Substitutions in an antibody Fv against a helix-turn-helix protein

The target was a DNA-binding helix-turn-helix protein from Eubacteriales.

Target sequence: MQENFKENLKTLRKENNFSQKDLAEKLNTTVKTISHWETGYSEPSISQIIELCEVFAVNPDELLLKS

Starting Fv, numbered sequentially along its heavy (H:) and light (L:) chains: VH: EVQLVESGGGLVQPGGSLRLSCAASGFTFSLSWMNWVRQAPGKGLEWVGEIDGNKYSYTTHYAESVKGRFTISRDDSKNSLYLQMNSLKTEDTAVYYCARDPIVTVKAENPNDNVSPWGQGTTVTVSS VL: DIVMTQTPLSLSVTPGQPASISCKSSQSLASYDDVELLNWVLQKPGQSPQRLIYEASNRDSGVPDRFSGSGSGTDFTLKISRVEAEDVGVYYCMQQLRATTFGQGTKLEIK

Modelled complex:
Amino acid sequence: MQENFKENLKTLRKENNFSQKDLAEKLNTTVKTISHWETGYSEPSISQIIELCEVFAVNPDELLLKS
Amino acid sequence: EVQLVESGGGLVQPGGSLRLSCAASGFTFSLSWMNWVRQAPGKGLEWVGEIDGNKYSYTTHYAESVKGRFTISRDDSKNSLYLQMNSLKTEDTAVYYCARDPIVTVKAENPNDNVSPWGQGTTVTVSS
Amino acid sequence: DIVMTQTPLSLSVTPGQPASISCKSSQSLASYDDVELLNWVLQKPGQSPQRLIYEASNRDSGVPDRFSGSGSGTDFTLKISRVEAEDVGVYYCMQQLRATTFGQGTKLEIK
Repeated sequence: MQENFKENLKTLRKENNFSQKDLAEKLNTTVKTISHWETGYSEPSISQIIELCEVFAVNPDELLLKS
Repeated sequence: EVQLVESGGGLVQPGGSLRLSCAASGFTFSLSWMNWVRQAPGKGLEWVGEIDGNKYSYTTHYAESVKGRFTISRDDSKNSLYLQMNSLKTEDTAVYYCARDPIVTVKAENPNDNVSPWGQGTTVTVSS
Repeated sequence: DIVMTQTPLSLSVTPGQPASISCKSSQSLASYDDVELLNWVLQKPGQSPQRLIYEASNRDSGVPDRFSGSGSGTDFTLKISRVEAEDVGVYYCMQQLRATTFGQGTKLEIK
């Protein structure tokens, strides 16, 4: 689950041409938060997963699961 | 005016407990990552731990030296940060600072949200 | 933990002359495509610490332009183009990629 999330997050961010700073701005958070998610040091809350799905216009399975 | 003020320091015996507080004003506390950093007499800075500003679920991380003994919490309605210290050791003797990570957005609605303040510190002495 | 190693640990500088402080991390701070979470902090005598540089090269608000940060990966540098008396204190690098760690500090004095 965590391994899939950090890889999927990086992939979705890159596909949308977002820097970590761009994504942080869209989520009203910090580059530190995004960096911690992408390295696996932290995991997002359920509410933050919902926000990510909205930003990327994807279903939760595209973020959380193997494709 | 951006301000962080620590309190609750004092003298305590090894094995004892102490609770530190940090009162915040002048910036958007509820959105901020907050940190505890300590400095032993004559030594450098040592990070103690952090707590994020996610109002739905707070993420915390701790230095290995304090993990399991210290707990960071916050009360966004009171603009307050806390450090609960249990099972204190003599090596926990230090000045304890609270410090804020600024929100890293180009559209900070409150201009003080880009300021990175540290408090004045509160002294904890753990001695027999 | 990521170990941050500063050199030199002490620096004595004539006013108006440049100063340079090196900070090396035990592992790369590079985030893919993105900013490096490396900060520089100054603690002046008798004062609380204050941040000078964030994301390796950005000056914090109110920090004079004689301070500049550079570097990437494992090697970072803080430069002061013209040292002034008010610059005395201890300089720390710190990383926030994982559990935050500080370098040992570099004491800057005027000679």

All structures and binding effects described here were computed, and none was measured.

Round 1 made the substitutions H:Glu50Leu/H:Ser57Asn/L:Asp34Tyr/L:Arg98Asn. H:Glu50 had formed a salt bridge with target Lys32 (target residues carry no prefix), H:Ser57 had grazed Ser45, L:Arg98 had rested against Tyr41, and L:Asp34 had no stable partner. What followed for predicted binding was a large impairment. The variant could not be placed reliably on the target, so no contacts explained the loss.

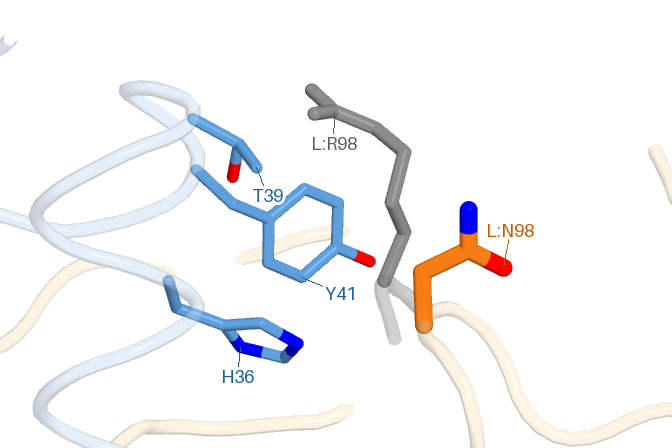
L:Arg98Asn near His36, Thr39 and Tyr41, with the old side chain gray, the new one orange and target residues blue. The close-ups each come from a single predicted structure, whose polar contacts are dashed; the description keeps to bonds found in a majority of the models.

Round 2 applied H:Asp101Ser/H:Val106Tyr/L:Ser31Ala/L:Gln96Ser to the starting design. H:Asp101 had paired with Lys32, H:Val106 had brushed Glu25, L:Ser31 had hydrogen-bonded to Gln20, and the L:Gln96 backbone to His36. The expected effect on affinity was strongly detrimental. No dependable pose emerged. Removing both a carboxylate and a hydroxyl may have left too few polar anchors.

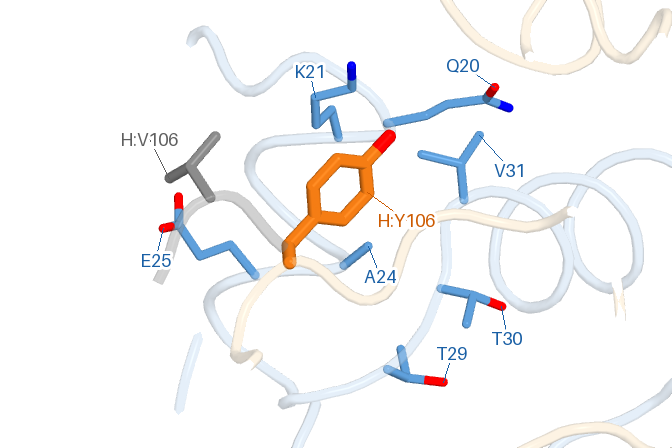
H:Val106Tyr, laid onto the parent's pose, near Lys21, Glu25 and Thr29.

Round 3 introduced H:Asn54Asp/H:Ile103Thr/L:Ser31Asp/L:Tyr32Glu. H:Asn54 had hydrogen-bonded to Ser45 and Gln48, and L:Ser31 to Gln20. H:Ile103 had skimmed Thr29 and Thr30, and L:Tyr32 had just reached Arg13 and Lys14. Judged against the parent, the predicted effect was neutral, and the parent was kept. In a shifted pose, L:Glu32 formed salt bridges with Lys10, Arg13 and Lys14, and H:Asp54 bonded to Thr29 and Gln48. However, L:Asp31 let go of Gln20 and L:Glu55 lost its salt bridge with Lys21, so gains and losses may have cancelled.

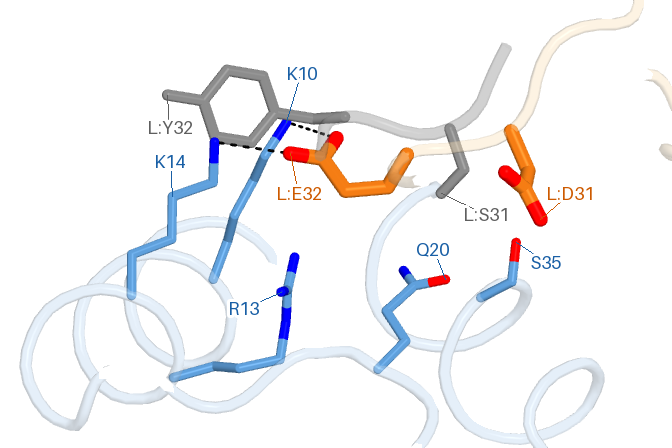
L:Ser31Asp/L:Tyr32Glu near Lys10, Arg13, Lys14 and Gln20.

Round 4 tested H:Thr59Ile/H:Asp101Pro/L:Asp34Ile/L:Leu37Met. H:Asp101 had paired with Lys32, while L:Leu37 lay against that lysine and Val31. H:Thr59 had grazed Ser42 and Glu43, and L:Asp34 had no lasting contact. A severe impairment of modelled binding followed. No pose was trustworthy, but proline removes the charge facing Lys32 and constrains the backbone, which could have disturbed CDR-H3.

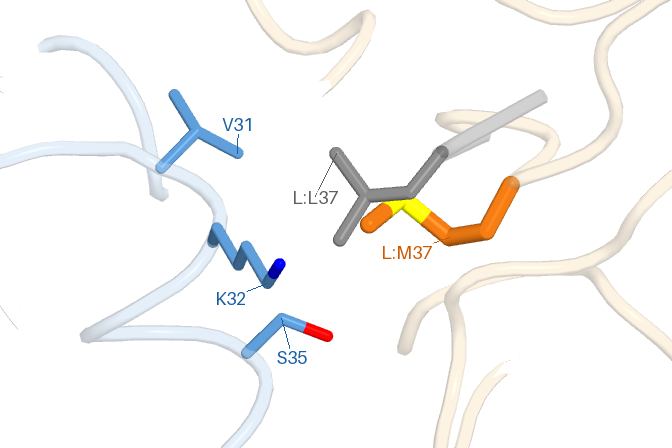
L:Leu37Met near Val31, Lys32 and Ser35.

Round 5 made L:Asp34Trp/L:Gln96Asp. Of the old residues, only L:Gln96 had held the target steadily, through a backbone hydrogen bond to His36. The computed effect on affinity was detrimental. L:Trp34 found no stable partner, L:Asp96 only brushed Lys32 and His36, and nearby packing against Val31 and Lys32 was lost. The His36 bond disappeared too, suggesting that side-chain changes can unseat even a backbone contact.

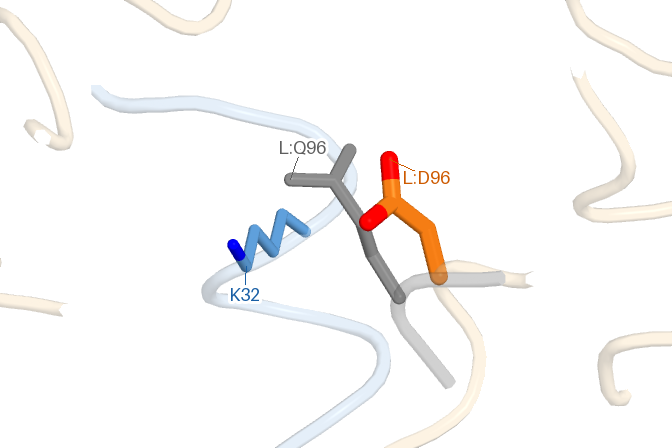
L:Gln96Asp near Lys32.

Round 6 introduced L:Ser31Thr/L:Tyr32Asp in CDR-L1, where the serine had bonded to Gln20 and the tyrosine had skimmed Arg13 and Lys14. Relative to the parent, predicted binding improved, and this variant became the new parent. L:Thr31 kept the Gln20 bond and added packing against Ser35. L:Asp32 formed salt bridges with Lys10, Arg13 and Lys14, a basic patch on one helix whose attraction probably outweighed repulsion from nearby Glu38. Elsewhere, H:Glu50 traded Lys32 for a hydrogen bond to Tyr41, and H:Trp33 moved from Lys32 and Thr33 to Ser42.

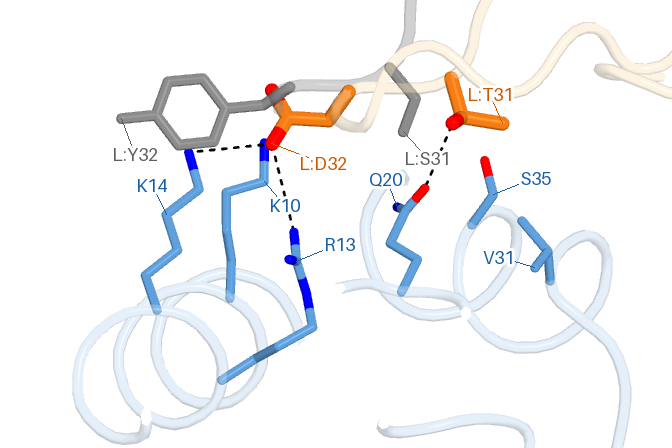
L:Ser31Thr/L:Tyr32Asp near Lys10, Arg13, Lys14, Gln20 and Ser35.

Round 7 tested H:Asp52Leu/H:Tyr56Asp/L:Gln96Thr/L:Leu97Phe. H:Asp52 had grazed Glu43, and H:Tyr56 had leaned on Ile46. Both CDR-L3 residues had backbone bonds to His36, with L:Gln96 also touching Lys32. What followed was an enhancement of predicted binding, and all the substitutions were carried forward. H:Asp56 hydrogen-bonded to Gln48, L:Phe97 reached Thr39, and the His36 bonds survived, while H:Leu52 had no steady partner. H:Trp33 returned to Lys32 and Thr33. The new polar bond and larger aromatic surface may both have helped.

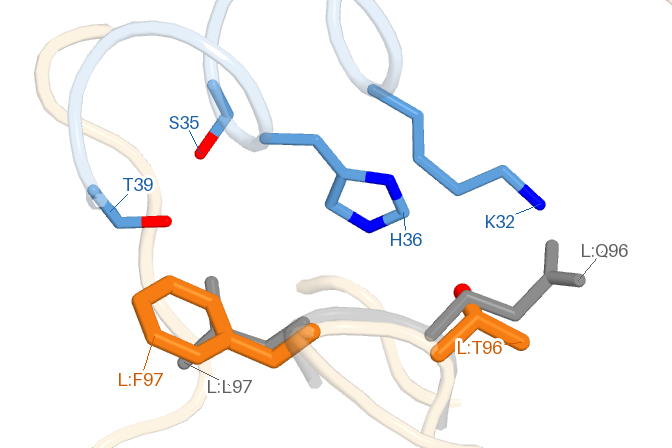
L:Gln96Thr/L:Leu97Phe near Lys32, His36 and Thr39.

Round 8 made H:Glu50Ile/H:Pro102Leu/L:Thr31Ile/L:Asp33Gln. H:Glu50 had bonded to Tyr41, L:Thr31 to Gln20, and L:Asp33 to the backbone of Gln20 and Lys21. H:Pro102 had no regular contact. The expected effect on affinity was highly detrimental. The complex could not be modelled with confidence, though isoleucine's lack of a hydrogen-bonding side chain was a plausible cause at either site.

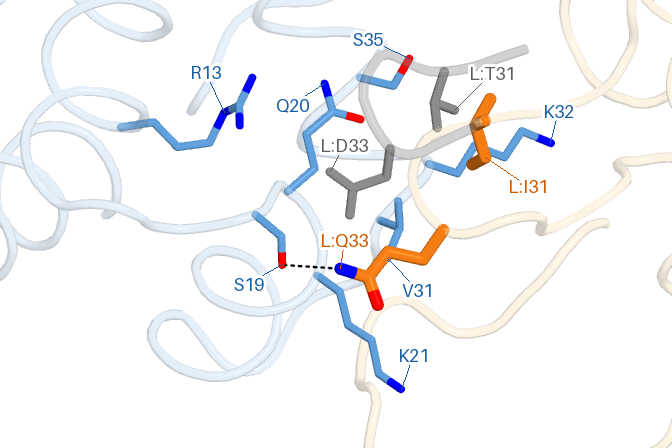
L:Thr31Ile/L:Asp33Gln near Ser19, Gln20, Lys21 and Ser35.

Round 9 introduced H:Leu31Ser/H:Ser57Gly/H:Asp101Glu/L:Arg98Gly. H:Leu31 had no stable partner, H:Ser57 had brushed Ser45, H:Asp101 had paired with Lys32, and L:Arg98 had bonded to Thr39 and lain against Tyr41. Compared with the parent, computed binding improved, and the variant replaced it. H:Glu101 kept the salt bridge and also packed against Lys32, perhaps thanks to its extra methylene. The serine and glycines made little or no contact, so the arginine's interactions were apparently dispensable here. No single substitution could be credited.

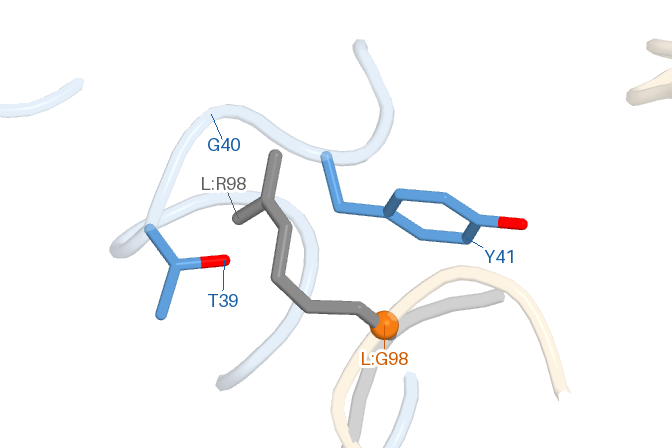
L:Arg98Gly near Thr39, Gly40 and Tyr41.

Round 10 tested H:Asp56Asn/H:Ser116Ala. The aspartate had bonded to Gln48, while the serine had no steady contact. A large impairment of predicted binding followed. H:Asn56 only grazed Gln48 and its surroundings, and neighbouring H:Lys55 lost its bonds to the backbone of Leu27 and Asn28 while gaining one to Gln48. The amide may have upset the hydrogen bonding of CDR-H2, although an indirect effect of H:Ala116 could not be excluded.

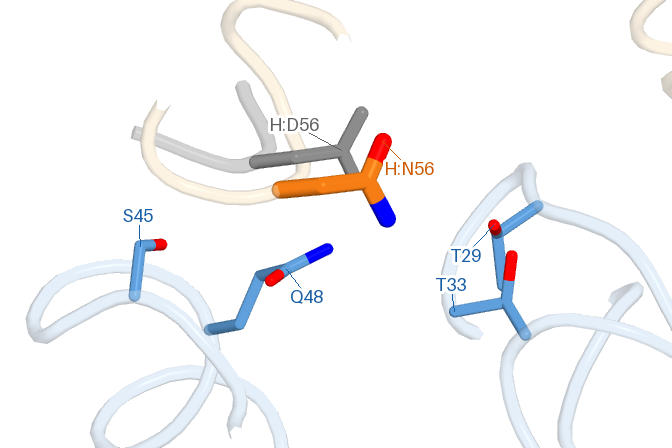
H:Asp56Asn near Thr29, Thr33, Ser45 and Gln48.

Round 11 made H:Gly57Leu/L:Asp32Ser/L:Asp33Gln/L:Val35Ile. H:Gly57 had skimmed Ser45, L:Asp32 had engaged the basic patch, L:Asp33 had held the backbone of Gln20 and Lys21, and L:Val35 had touched Val31. The modelled effect on affinity was strongly detrimental. H:Leu57 and L:Ile35 packed against Ser45 and Val31, respectively. L:Ser32 hydrogen-bonded to Arg13 and Gln20 but could form no salt bridges, and L:Gln33 retained only packing. Neutralizing both aspartates was the likeliest cause.

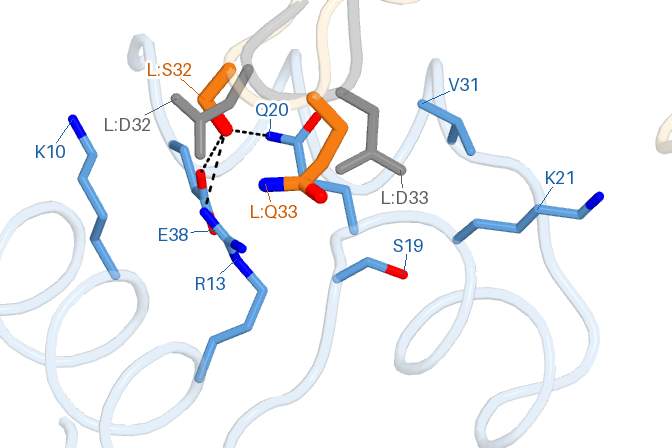
L:Asp32Ser/L:Asp33Gln near Lys10, Arg13, Gln20 and Lys21.

Round 12 introduced H:Asp56Met/L:Thr31Tyr/L:Asp33Leu/L:Phe97Gln. H:Asp56 had bonded to Gln48, L:Thr31 and L:Asp33 to Gln20, and L:Phe97 had contacted His36 and Thr39. Against the parent, predicted binding fell sharply. H:Met56 lay against Thr33 and Trp37, L:Tyr31 against Thr39, and L:Leu33 against Gln20 and Ser35, while L:Gln97 bonded to Ser35. L:Asp32 also lost Lys10. The new packing apparently could not replace the polar network.

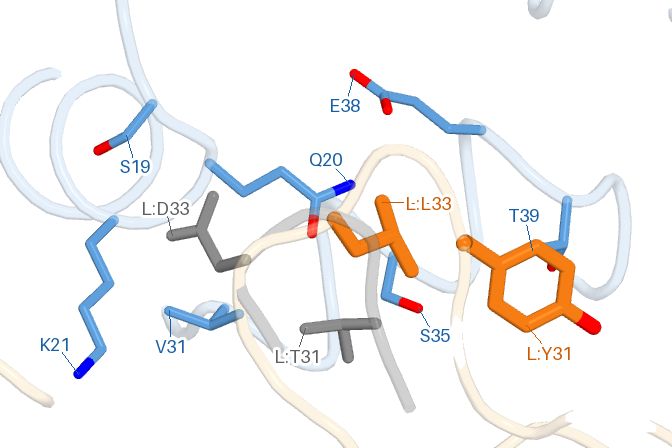
L:Thr31Tyr/L:Asp33Leu near Gln20, Ser35 and Thr39.

Round 13 tested L:Thr31Lys/L:Val35Ala. Both old residues had touched Val31, and the threonine had also met Ser35 and bonded to Gln20. What followed for computed binding was an impairment. L:Ala35 still reached Val31, but L:Lys31 merely brushed Lys10, and L:Asp32 lost its Arg13 salt bridge and Gln20 bond. A long, positive side chain was probably ill suited beside the basic patch.

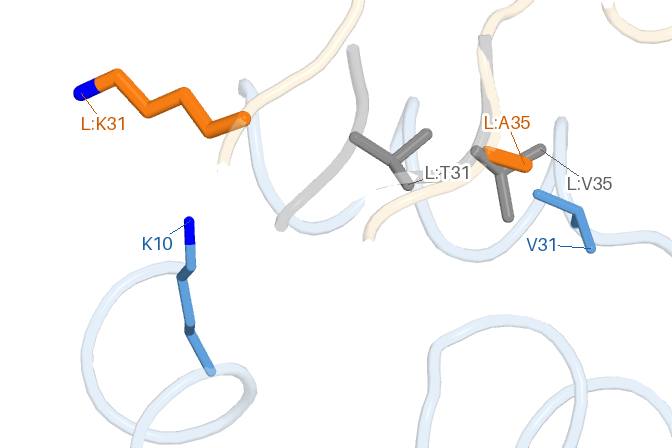
L:Thr31Lys/L:Val35Ala near Lys10 and Val31, with the parent laid onto the new pose.

Round 14 made H:Asp56Tyr/L:Thr31Ser. The aspartate had bonded to Gln48, and the threonine to Gln20 while touching Val31 and Ser35. Essentially no effect on affinity was expected, and the parent stayed. H:Tyr56 bonded to Thr29 and packed against Thr33 and Gln48, and L:Ser31 kept the Gln20 bond. This suggested that a well-placed hydrogen bond mattered more than charge at H:56, and that a small hydroxyl side chain sufficed at L:31.

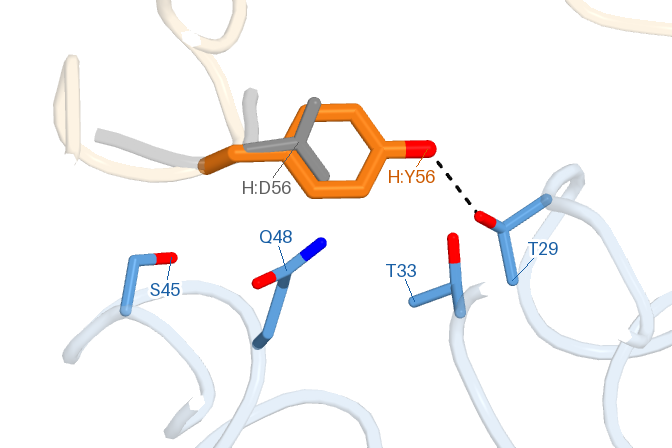
H:Asp56Tyr near Thr29, Thr33 and Gln48.

Round 15 introduced H:Trp33Asp/H:Glu50Trp/L:Thr31Leu/L:Gly98Arg. H:Trp33 had covered Lys32, Thr33 and His36, H:Glu50 had bonded to Tyr41 and L:Thr31 to Gln20, and L:Gly98 had grazed His36 and Tyr41. Relative to the parent, modelled binding was greatly reduced. The pose shifted, with H:Asp33 pairing with Lys32, H:Trp50 lying against Lys32 and His36, and L:Arg98 regaining Thr39 and Tyr41. L:Leu31 left Gln20 for Thr39, and H:Lys55 lost its earlier bonds. The new contacts seemingly did not repay those displaced.

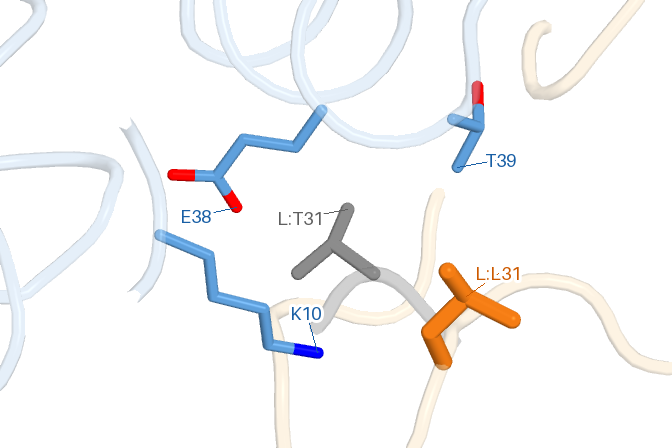
L:Thr31Leu near Lys10, Glu38 and Thr39, with the parent laid onto the new pose.

Round 16 tested L:Asp33Ser/L:Ala99Leu. The aspartate had rested on Ser19 and bonded to the backbone of Gln20 and Lys21, while the alanine had sat against Tyr41. A large impairment of predicted binding followed. Both new residues made only glancing contact, L:Thr31 lost its Gln20 bond, and Tyr41 lost its bond to H:Glu50 and its packing with H:His61. Serine may have been too short to replace the carboxylate, or leucine too bulky beside Tyr41.

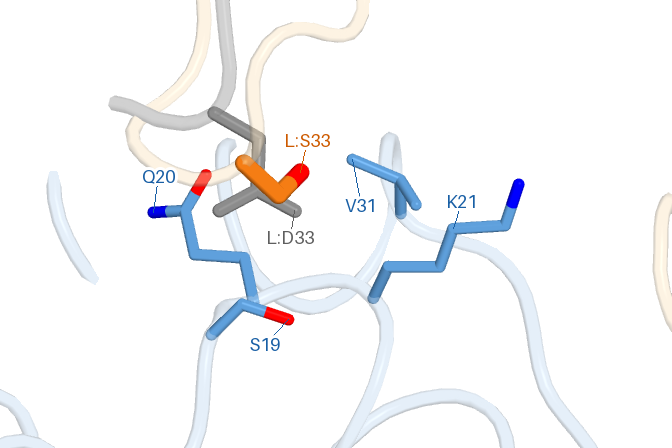
L:Asp33Ser near Ser19, Gln20, Lys21 and Val31.

The best design was the round 9 variant, which also carried the substitutions of rounds 6 and 7. It was predicted to bind far better than the starting Fv, with a confidently modelled interface.

Final sequence: VH: EVQLVESGGGLVQPGGSLRLSCAASGFTFSSSWMNWVRQAPGKGLEWVGEILGNKDGYTTHYAESVKGRFTISRDDSKNSLYLQMNSLKTEDTAVYYCAREPIVTVKAENPNDNVSPWGQGTTVTVSS VL: DIVMTQTPLSLSVTPGQPASISCKSSQSLATDDDVELLNWVLQKPGQSPQRLIYEASNRDSGVPDRFSGSGSGTDFTLKISRVEAEDVGVYYCMQTFGATTFGQGTKLEIK

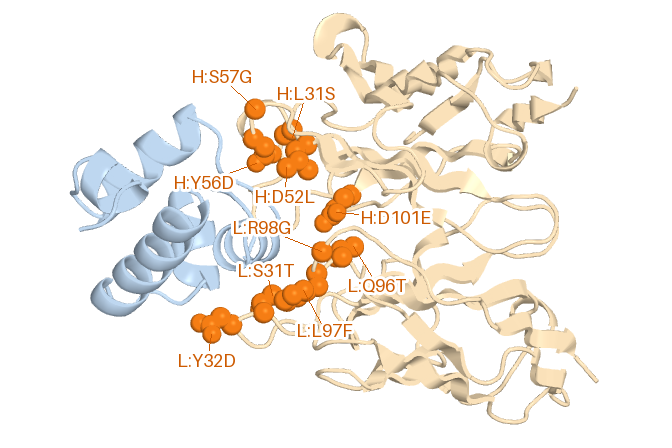
The whole final complex, with the target pale blue, the binder pale orange and side chains that differ from the start as orange spheres.

In the light chain, the predictions favored a polar, acidic CDR-L1: threonine or serine at L:31 for Gln20, aspartate at L:32 for Lys10, Arg13 and Lys14, and aspartate at L:33 for the backbone of Gln20 and Lys21. Along the helix bearing Lys32, they favored an acid at H:101 amid packing from H:Trp33, L:Val35 and L:Leu37, with L:Thr96 and L:Phe97 offering backbone bonds to His36. Tyr41 was held by H:Glu50, framework H:His61 and the small L:Ala99. Near Gln48, either aspartate or tyrosine served at H:56, beside the hydrogen bonds of H:Lys55.

The predictions disfavored variants that removed the acids at H:50, H:101, L:32 or L:33, placed a nonpolar, bulky or positive residue at L:31, put asparagine or methionine at H:56, or enlarged L:99. Because every round combined substitutions, these preferences remained inferences about individual positions.